# Substitutions in a nanobody modelled against a bacterial DUF4326 domain-containing protein

The target is a DUF4326 domain-containing protein from Bacteria.

Target sequence: MSRDEVKPETESPRRIQLKRTKGWKMPPNTVKVTRPGKWGNQFKVGDKFLMVDDDGARLKEYVCASDAEAVYCYKNYINSQFGMDLLDDAQKELRGKNLACWCRPGAPCHADVLLEIANADDTP

Starting nanobody (VHH), numbered sequentially rather than by an antibody scheme: QLQLVESGGGLVQAGGSMRLSCAASGTSIGFVTGWHRQAPGKQRELVAKIIGDGTSYDDSVKGRFTISRDNTKNTVYLQMNSLKVEDTAVYYCAALVPSTYPAPYWGQGTQVTVSS

Backbone model:
Amino acid sequence: MSRDEVKPETESPRRIQLKRTKGWKMPPNTVKVTRPGKWGNQFKVGDKFLMVDDDGARLKEYVCASDAEAVYCYKNYINSQFGMDLLDDAQKELRGKNLACWCRPGAPCHADVLLEIANADDTP
Amino acid sequence: QLQLVESGGGLVQAGGSMRLSCAASGTSIGFVTGWHRQAPGKQRELVAKIIGDGTSYDDSVKGRFTISRDNTKNTVYLQMNSLKVEDTAVYYCAALVPSTYPAPYWGQGTQVTVSS
């Protein structure tokens, strides 16, 4: 009568800030999601993108003005037909793992997008 | 409006080469662009993409296909070498407008048929 395997009640894995301080080591069960690399965010401040204008009839180019906009574009990209391979891979490779990036806590970061995607519940 | 027109498809023998072109009009072709394909009875699948300065390929075409972009001609190319019968599909040019989730703009497609 020793059936006592209890699954952790922890919530989704967390975003971890990478550090360069002496003695810092990446925690176990953690994947680095920075550039260069498969999981890096290719969208960054200064990039030229297309957008629909106010009436929806025309596309205009704009220059990415903030990290929040870059993360929004990343979310749209990875959820599009262009990113479906990464979406599948995230669920295979990143589920249950912490994701490490340079972004400060609370700052916009594509790691939050990957955490959500990788740890999403399977729904029919 | 962004419009995409593919050209260059047709019939080719296995082992042969073919170059597809995708001309964009209305505005630049964009930061995220690439090629997808759909073989009979299969879902449309990504073949090759450009995102910013990076390129990426499906494993089935790595080393055989090369995507490139000429911004002065507002055109994206897919160079296909060492073609195989399983490369037979309708090839679609696409561009994503990442500020507007989730709809890529699609071309009408061009048929590529690889005969043995």

All structures and effects on binding described here are computed, not measured.

## Round 1: Thr33Ala + Gly52Asn + Pro98Arg

Binder Thr33 grazes target Phe82, and binder Gly52 has no stable partner. Pro98, in CDR3, rests against target Phe43 and Cys73, and its backbone hydrogen-bonds to Asn76. In short, the prediction for this combination is far worse.

No reliable binding arrangement emerges, so the loss cannot be traced to one substitution. The starting design remains the running best.

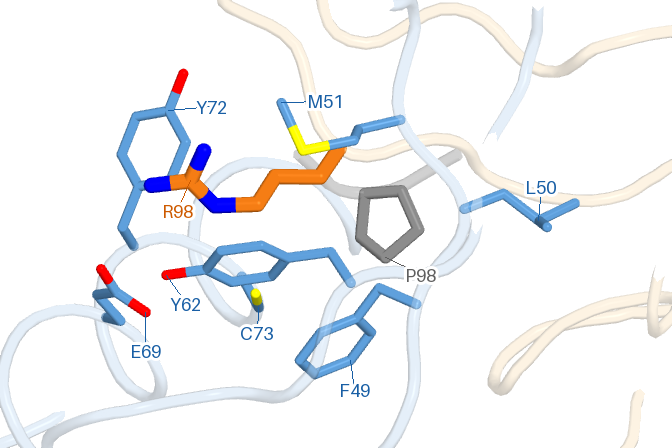
Pro98Arg (old side chain gray, new orange) with target residues in blue, including Phe49, Met51, Tyr72 and Cys73. Dashes in these pictures mark polar contacts in a single prediction; a bond that most other predictions lack is treated as absent in the text.

## Round 2: Pro98Met

Binder Pro98, which touches target Phe43, Cys73 and Asn76, now changes alone. In the modelled complex, the Pro98Met variant binds far more favorably than the running best and is carried forward.

Met98 contacts target Phe43, Phe49, Met51, Tyr72, Cys73 and Asn76, and forms a main-chain hydrogen bond with Leu50. Binder Ser99 takes over the backbone bond to target Asn76, and binder Pro102 reaches target Asn79, although a few contacts elsewhere lapse. The flexible, nonpolar methionine probably fills a largely hydrophobic pocket that proline only partly occupies.

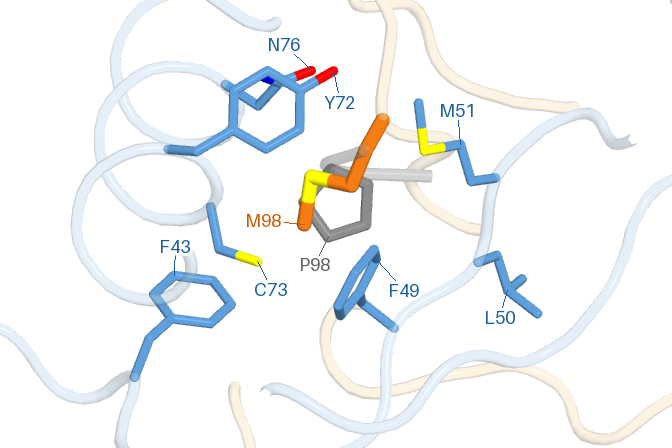
Pro98Met with target Phe43, Phe49, Leu50, Met51, Tyr72, Cys73 and Asn76.

## Round 3: Thr33Val

Thr33, in CDR1, makes only glancing contact with target Phe82. When introduced into this binder, Thr33Val has essentially no effect on predicted binding and is not retained.

Valine sits just as marginally, suggesting that the threonine hydroxyl contributes little.

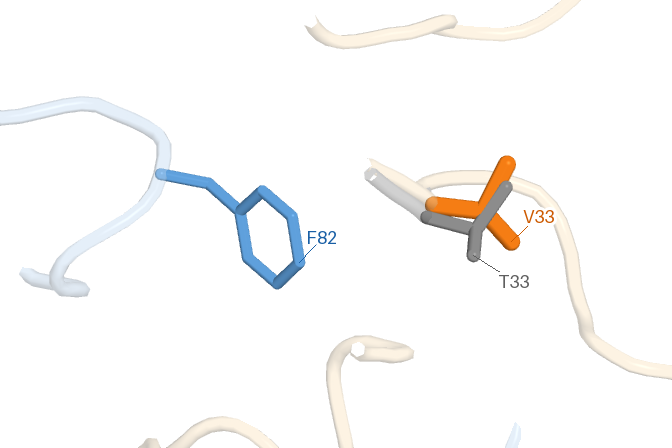
Thr33Val with target Phe82.

## Round 4: Phe31Leu + Ile51Tyr + Leu96Asp

Binder Phe31 lies against target Gln42, Phe43 and Asp47, binder Ile51 against target Gln42 and Tyr77, and binder Leu96 against target Tyr77 and Phe82. The variant is predicted to perform far worse than the running best.

Its placement on the target is uncertain. A carboxylate beside two aromatic rings is a plausible liability, but the substitutions are not separated.

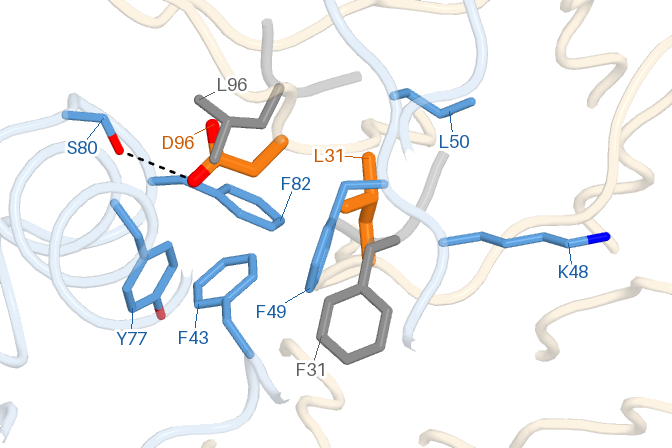
Leu96Asp and Phe31Leu with target residues including Phe43, Phe49, Tyr77 and Phe82.

## Round 5: Phe31His + Ile51Asn + Leu96Ile

The same binder positions, which together cover target Gln42, Phe43, Asp47, Tyr77 and Phe82, receive different side chains. Put briefly, the computed result is much worse.

Again the complex cannot be modelled with confidence. Greater polarity at binder positions 31 and 51, or altered branching at 96, may spoil the fit against the aromatic surface.

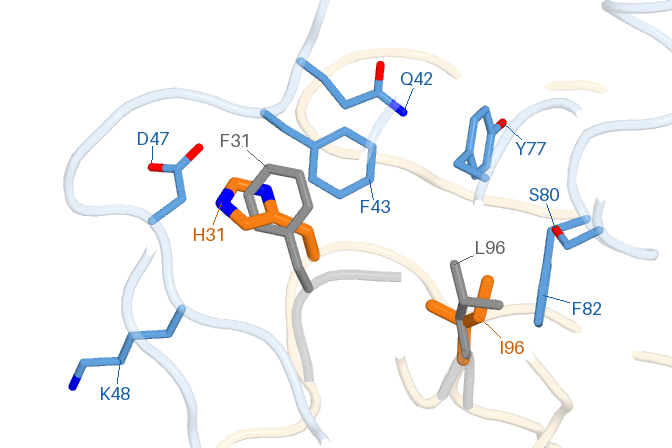
Phe31His and Leu96Ile with target residues including Gln42, Phe43, Asp47, Tyr77 and Phe82.

## Round 6: Leu96Val + Met98Tyr + Ser99Tyr

In CDR3, Leu96 touches target Tyr77 and Phe82, Met98 occupies the pocket, and the Ser99 backbone bonds to target Asn76. As modelled, this variant binds far less favorably than the running best.

No dependable structure is available to explain why. Two adjacent tyrosines might crowd the pocket, and valine might leave a gap.

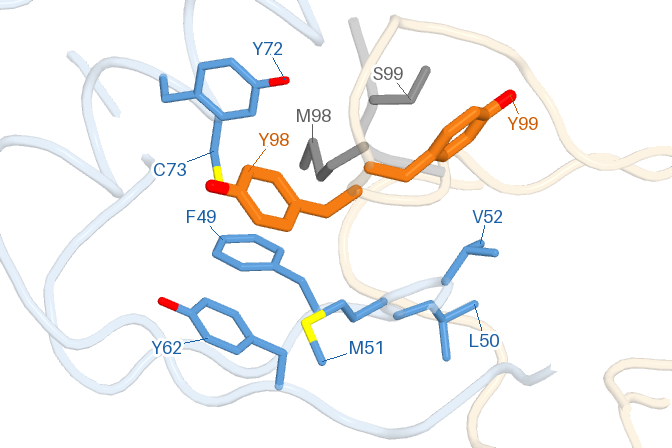
Met98Tyr and Ser99Tyr with target residues including Phe49, Met51, Val52 and Tyr72.

## Round 7: Ile29Leu + Phe31Lys + Ser99Gly

Binder Ile29 brushes target Leu50, binder Phe31 contacts target Gln42, Phe43 and Asp47, and binder Ser99 bonds to target Asn76. Introduced together, these substitutions improve predicted binding, and all three join Met98 in the running best.

Lys31 stays against target Phe43 while adding a salt bridge to Asp47 and hydrogen bonds to the backbones of Gln42 and Lys48, despite the nearby positive charge of target Lys44. The binder's Gly99 backbone bonds to target Tyr72 as well as Asn76, though binder Met98 loses its contact with that tyrosine. Binder Leu29 remains peripheral. The added polar interactions plausibly explain the gain, but no single substitution can be credited.

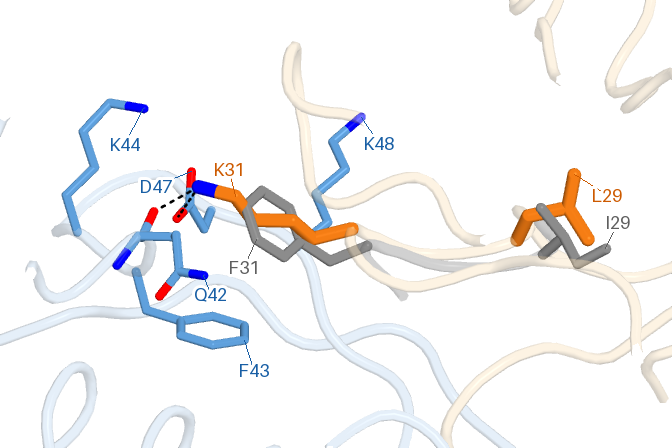
Phe31Lys and Ile29Leu with target Gln42, Phe43, Lys44, Asp47 and Lys48.

## Round 8: Leu96Glu

Binder Leu96 sits against the rings of target Tyr77 and Phe82. The Leu96Glu variant is expected to perform worse than the running best.

Glutamate keeps contact with target Phe82 and hydrogen-bonds to Ser80, but loses Tyr77. The new bond probably fails to repay the lost packing and the cost of partly burying a charge.

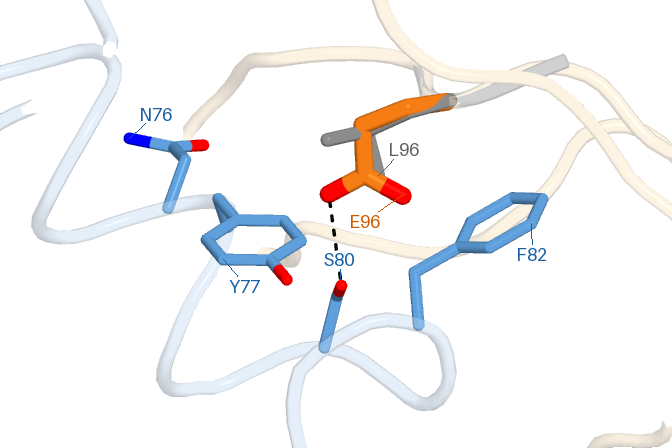
Leu96Glu with target Asn76, Tyr77, Ser80 and Phe82.

## Round 9: Leu29Lys

Leu29, in CDR1, scarcely reaches target Leu50. The computed verdict on Leu29Lys is far worse.

The variant has no well-defined position on the target, and so slight an original contact does not explain this. A nonpolar residue here may help hold CDR1 in shape.

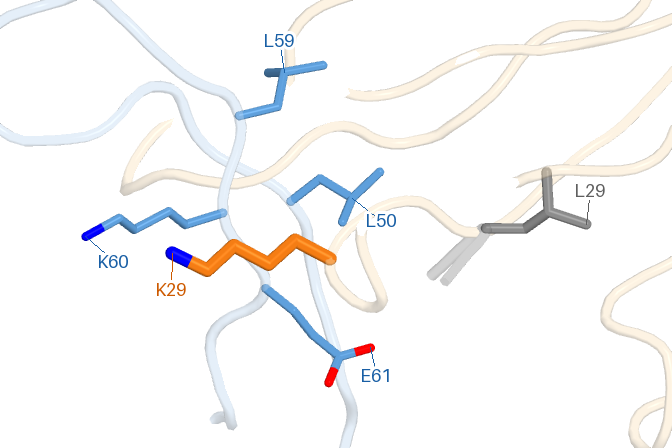
Leu29Lys, superimposed on the earlier design's pose, with target Leu50, Leu59, Lys60 and Glu61.

## Round 10: Leu29Val + Met98Gly + Pro104Ile

Binder Leu29 skims target Leu50, binder Met98 fills the pocket, and binder Pro104 lies on target Gln81 and Phe82. In the calculations, the variant binds much less favorably than the running best.

It yields no trustworthy geometry. Glycine would leave the pocket empty, a likely cost, although the other substitutions may contribute.

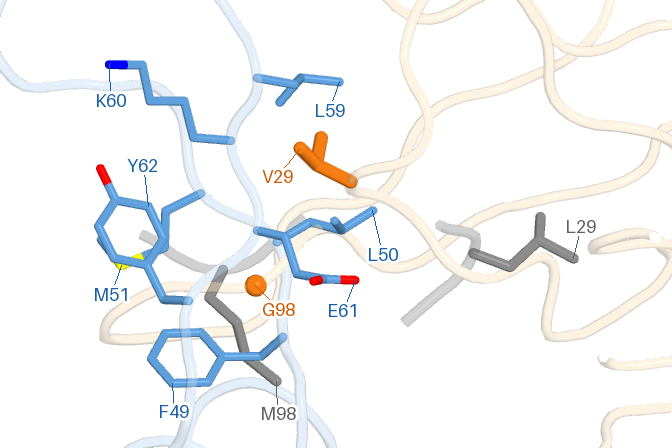
Met98Gly and Leu29Val, superimposed on the earlier design's pose, with target residues including Phe49, Leu50, Met51 and Leu59.

## Round 11: Lys31Gly + Thr100Ile + Pro104Phe

Binder Lys31 engages target Gln42, Phe43, Asp47 and Lys48. In CDR3, Thr100 has no persistent partner, while Pro104 touches target Gln81 and Phe82. In this binder, the combination impairs predicted binding.

Gly31 gives up the salt bridge and hydrogen bonds, Ile100 only grazes target Tyr72, and Phe104 contacts target Ser80, Gln81 and Phe82. Neighboring CDR1 contacts also shift. Losing the lysine's interactions is a reasonable explanation, though that change is not isolated.

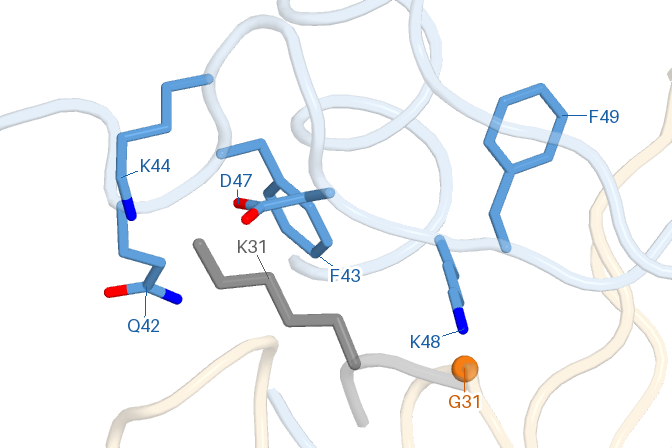
Lys31Gly with target Gln42, Phe43, Lys44, Asp47, Lys48 and Phe49.

## Round 12: Lys49Tyr

Lys49, in CDR2, lies against target Tyr77 and Phe82, hydrogen-bonds to Tyr77 and the Phe82 backbone, and forms a salt bridge with Asp85. Against the target, Lys49Tyr is predicted to perform on par with the running best, and lysine stays.

Tyrosine preserves the packing and hydrogen bonds without the salt bridge. The charge therefore seems dispensable when those other interactions are supplied.

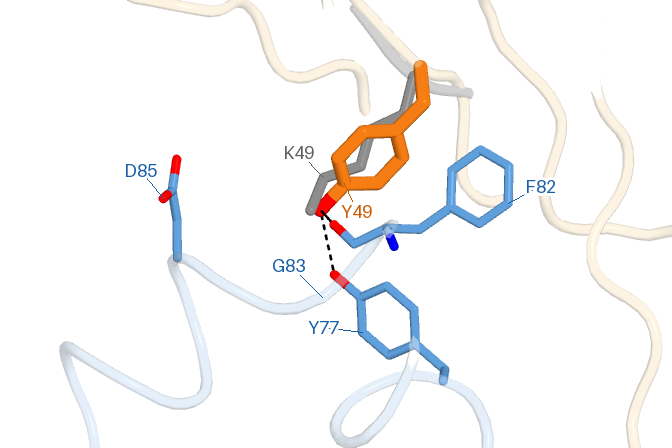
Lys49Tyr with target Tyr77, Phe82, Gly83 and Asp85.

## Round 13: Pro104Arg

Binder Pro104 rests on target Gln81 and Phe82. In a word, the prediction for Pro104Arg is worse.

Arginine retains only target Gln81. Binder Pro102 parts from target Asn76 and Asn79, and binder Lys31 loses its bond to target Lys48, although some contacts form elsewhere. Proline may both cover target Phe82 and steady the CDR3 loop.

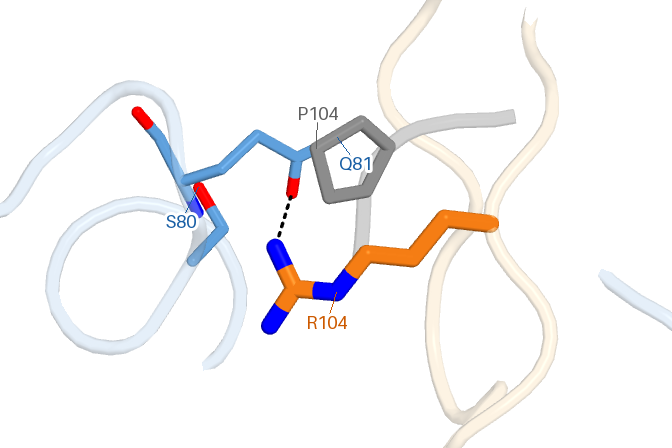
Pro104Arg, with the old binder superimposed on the new pose, beside target Ser80 and Gln81.

## Round 14: Lys31Leu + Ala95Trp + Pro102Asn

Binder Lys31 pairs with target Asp47 and bonds to Gln42 and Lys48. In CDR3, Ala95 lightly touches target Leu50 and Phe82, and Pro102 meets target Asn76 and Asn79. In the modelled complex, this variant binds far less favorably than the running best.

Leu31 keeps its packing and main-chain bond but lacks the salt bridge and the bond to target Gln42. Trp95 contacts target Leu50, Asn102 shifts to target Asn79 and Ser80, and some contacts with target Leu59 disappear. Lost polar pairing and added bulk could both contribute.

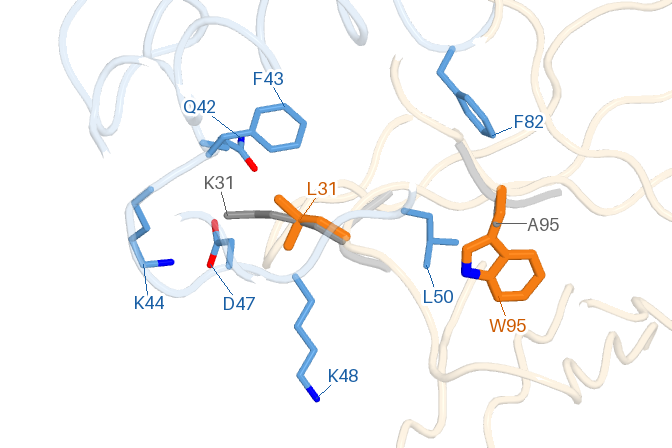
Lys31Leu and Ala95Trp with target residues including Gln42, Phe43, Asp47, Leu50 and Phe82.

## Round 15: Pro102Phe

Binder Pro102 leans on Asn76 and Asn79 in a target helix. When introduced alone, Pro102Phe weakens computed binding.

Phenylalanine keeps both partners and adds target Ser80, with further gains elsewhere, so the contacts do not explain the result. Proline's restraint on the backbone may matter more than extra surface.

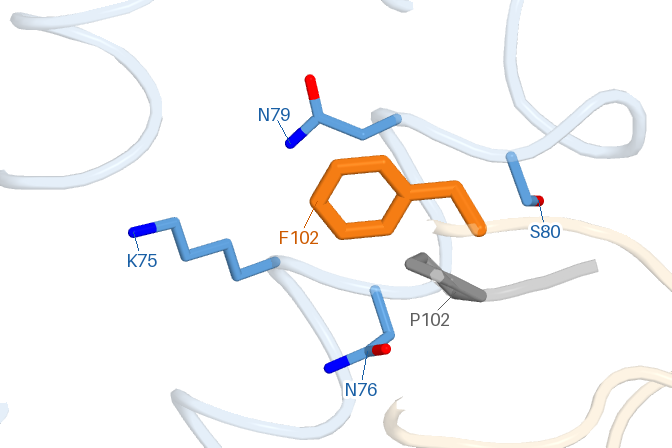
Pro102Phe with target Lys75, Asn76, Asn79 and Ser80.

## Round 16: Ala94Trp + Ala95Leu + Leu96Tyr

In CDR3, Ala94 contacts target Phe82, Ala95 brushes target Leu50 and Phe82, and Leu96 meets target Tyr77 and Phe82. The variant is expected to perform much worse than the running best.

Trp94 still touches target Phe82, Leu95 settles against target Leu50, and Tyr96 adds hydrogen bonds to target Asn76 and Tyr77. However, binder Val32 loses target Phe82, and bonds to the backbones of target Lys48 and Leu59 vanish. The combined bulk probably displaces other parts of the interface.

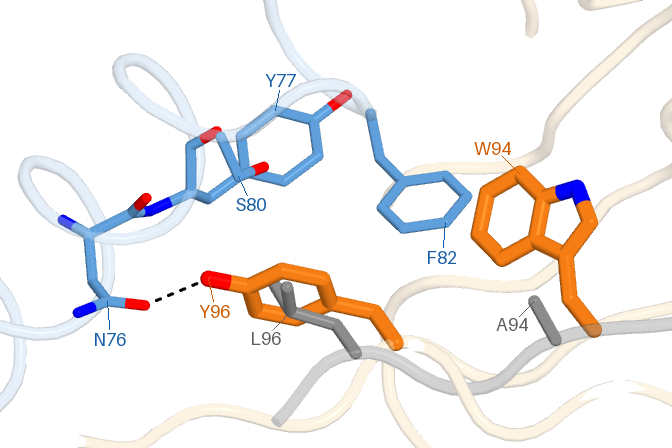
Leu96Tyr and Ala94Trp with target Asn76, Tyr77, Ser80 and Phe82.

## Round 17: Met98Arg

Binder Met98 is surrounded by target Phe43, Phe49, Met51, Cys73 and Asn76. Summed up, the prediction for Met98Arg is far worse.

Arginine keeps the main-chain bond to target Leu50 and contacts Met51, Tyr62 and Tyr72, abandoning the rest of the pocket. Binder Pro102 also loses its partners. The charged group appears poorly suited to this nonpolar site, which may also bear on round 1.

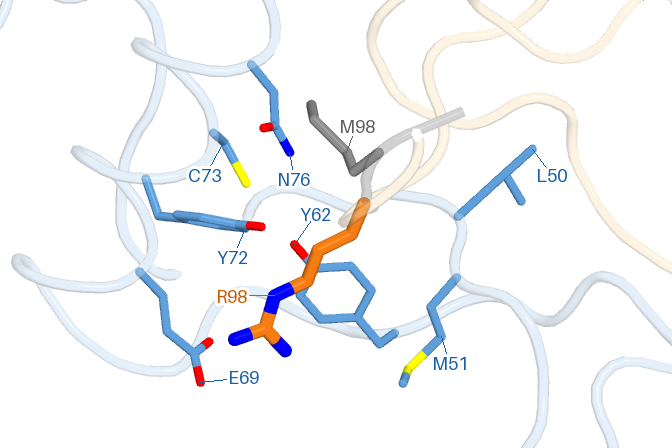
Met98Arg with target residues including Leu50, Met51, Tyr62, Tyr72 and Cys73.

## Round 18: Gly34Ser

Binder Gly34 lies just within reach of target Phe82. As modelled, the Gly34Ser variant binds about as favorably as the running best and is not adopted.

Serine makes firmer contact with target Phe82, while binder Lys49 stops packing against that residue. The two changes may cancel.

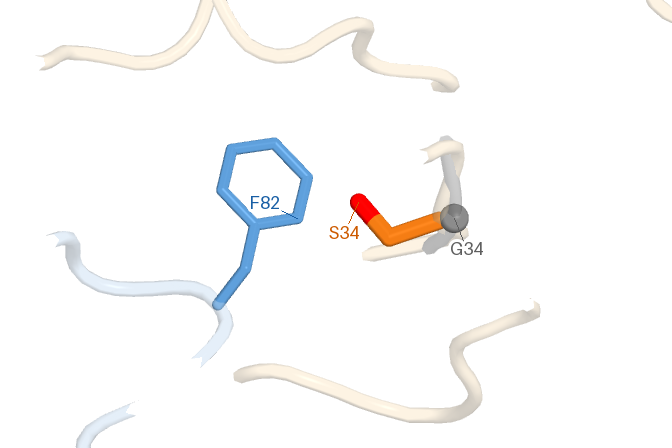
Gly34Ser with target Phe82.

## Round 19: Lys49Met + Met98Ile + Gly99Leu

Binder Lys49 makes polar contacts with target Tyr77, Phe82 and Asp85. In CDR3, Met98 occupies the pocket and Gly99 bonds to target Tyr72 and Asn76. Together, the substitutions greatly impair predicted binding.

Met49 keeps the packing but none of the polar interactions. Ile98 gains target Tyr72 but misses Phe43 and Met51, while binder Leu99 retains its backbone bonds and adds target Val52. Lost hydrogen bonds and poorer pocket filling are both plausible causes.

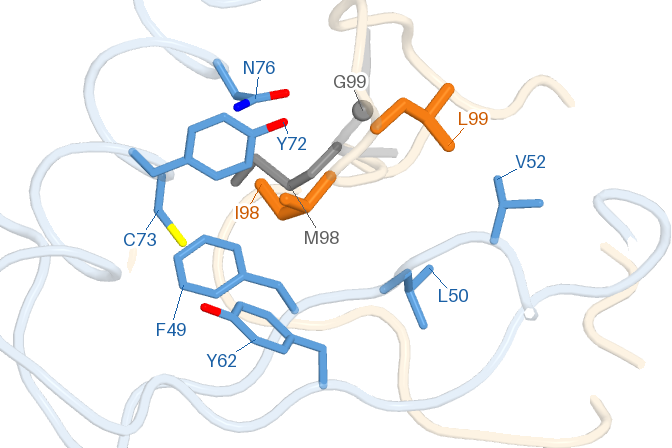
Met98Ile and Gly99Leu with target residues including Phe49, Val52, Tyr72, Cys73 and Asn76.

## The best design and what the predictions favor

The best design carries Ile29Leu + Phe31Lys + Pro98Met + Ser99Gly, from rounds 2 and 7. Its interface is modelled confidently, and its predicted binding is far better than that of the starting nanobody.

Final sequence: QLQLVESGGGLVQAGGSMRLSCAASGTSLGKVTGWHRQAPGKQRELVAKIIGDGTSYDDSVKGRFTISRDNTKNTVYLQMNSLKVEDTAVYYCAALVMGTYPAPYWGQGTQVTVSS

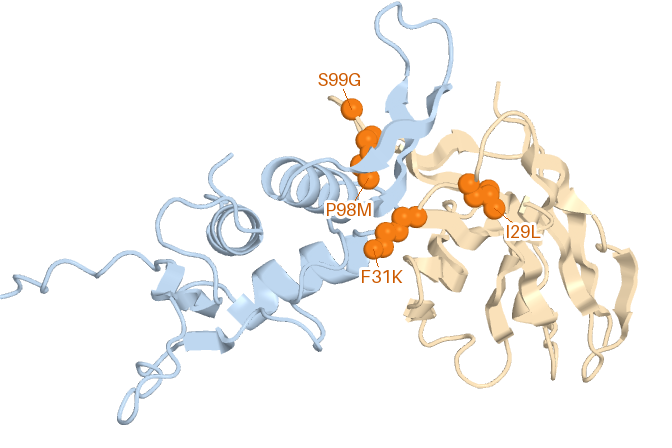
The whole final complex, with the target pale blue, the binder pale orange and side chains that differ from the start as orange spheres.

The predictions most clearly favor methionine at binder position 98, where a flexible, nonpolar chain reaches target Phe43, Phe49, Met51 and Cys73. Proline and arginine fare far worse, as do combinations containing glycine, isoleucine or tyrosine there.

Around target Tyr77 and Phe82, they favor keeping the nonpolar cover of binder Val32, Ile51, Ala94, Leu96 and Pro104. Binder position 49 accepts lysine or tyrosine, both of which pack and hydrogen-bond. Near target Asp47, the preferred arrangement is binder Lys31 together with Leu29 and Gly99, a benefit established only for the set. Small changes at binder positions 33 and 34 are tolerated without gain.

The predictions disfavor the charges tried at binder positions 29, 96 and 98, combined bulk at 94 to 96, and replacement of the prolines at 102 and 104. Extra contacts alone are a poor guide: the modelled target prefers a filled pocket and matched polar groups, with the loop residues that seem to position them left intact.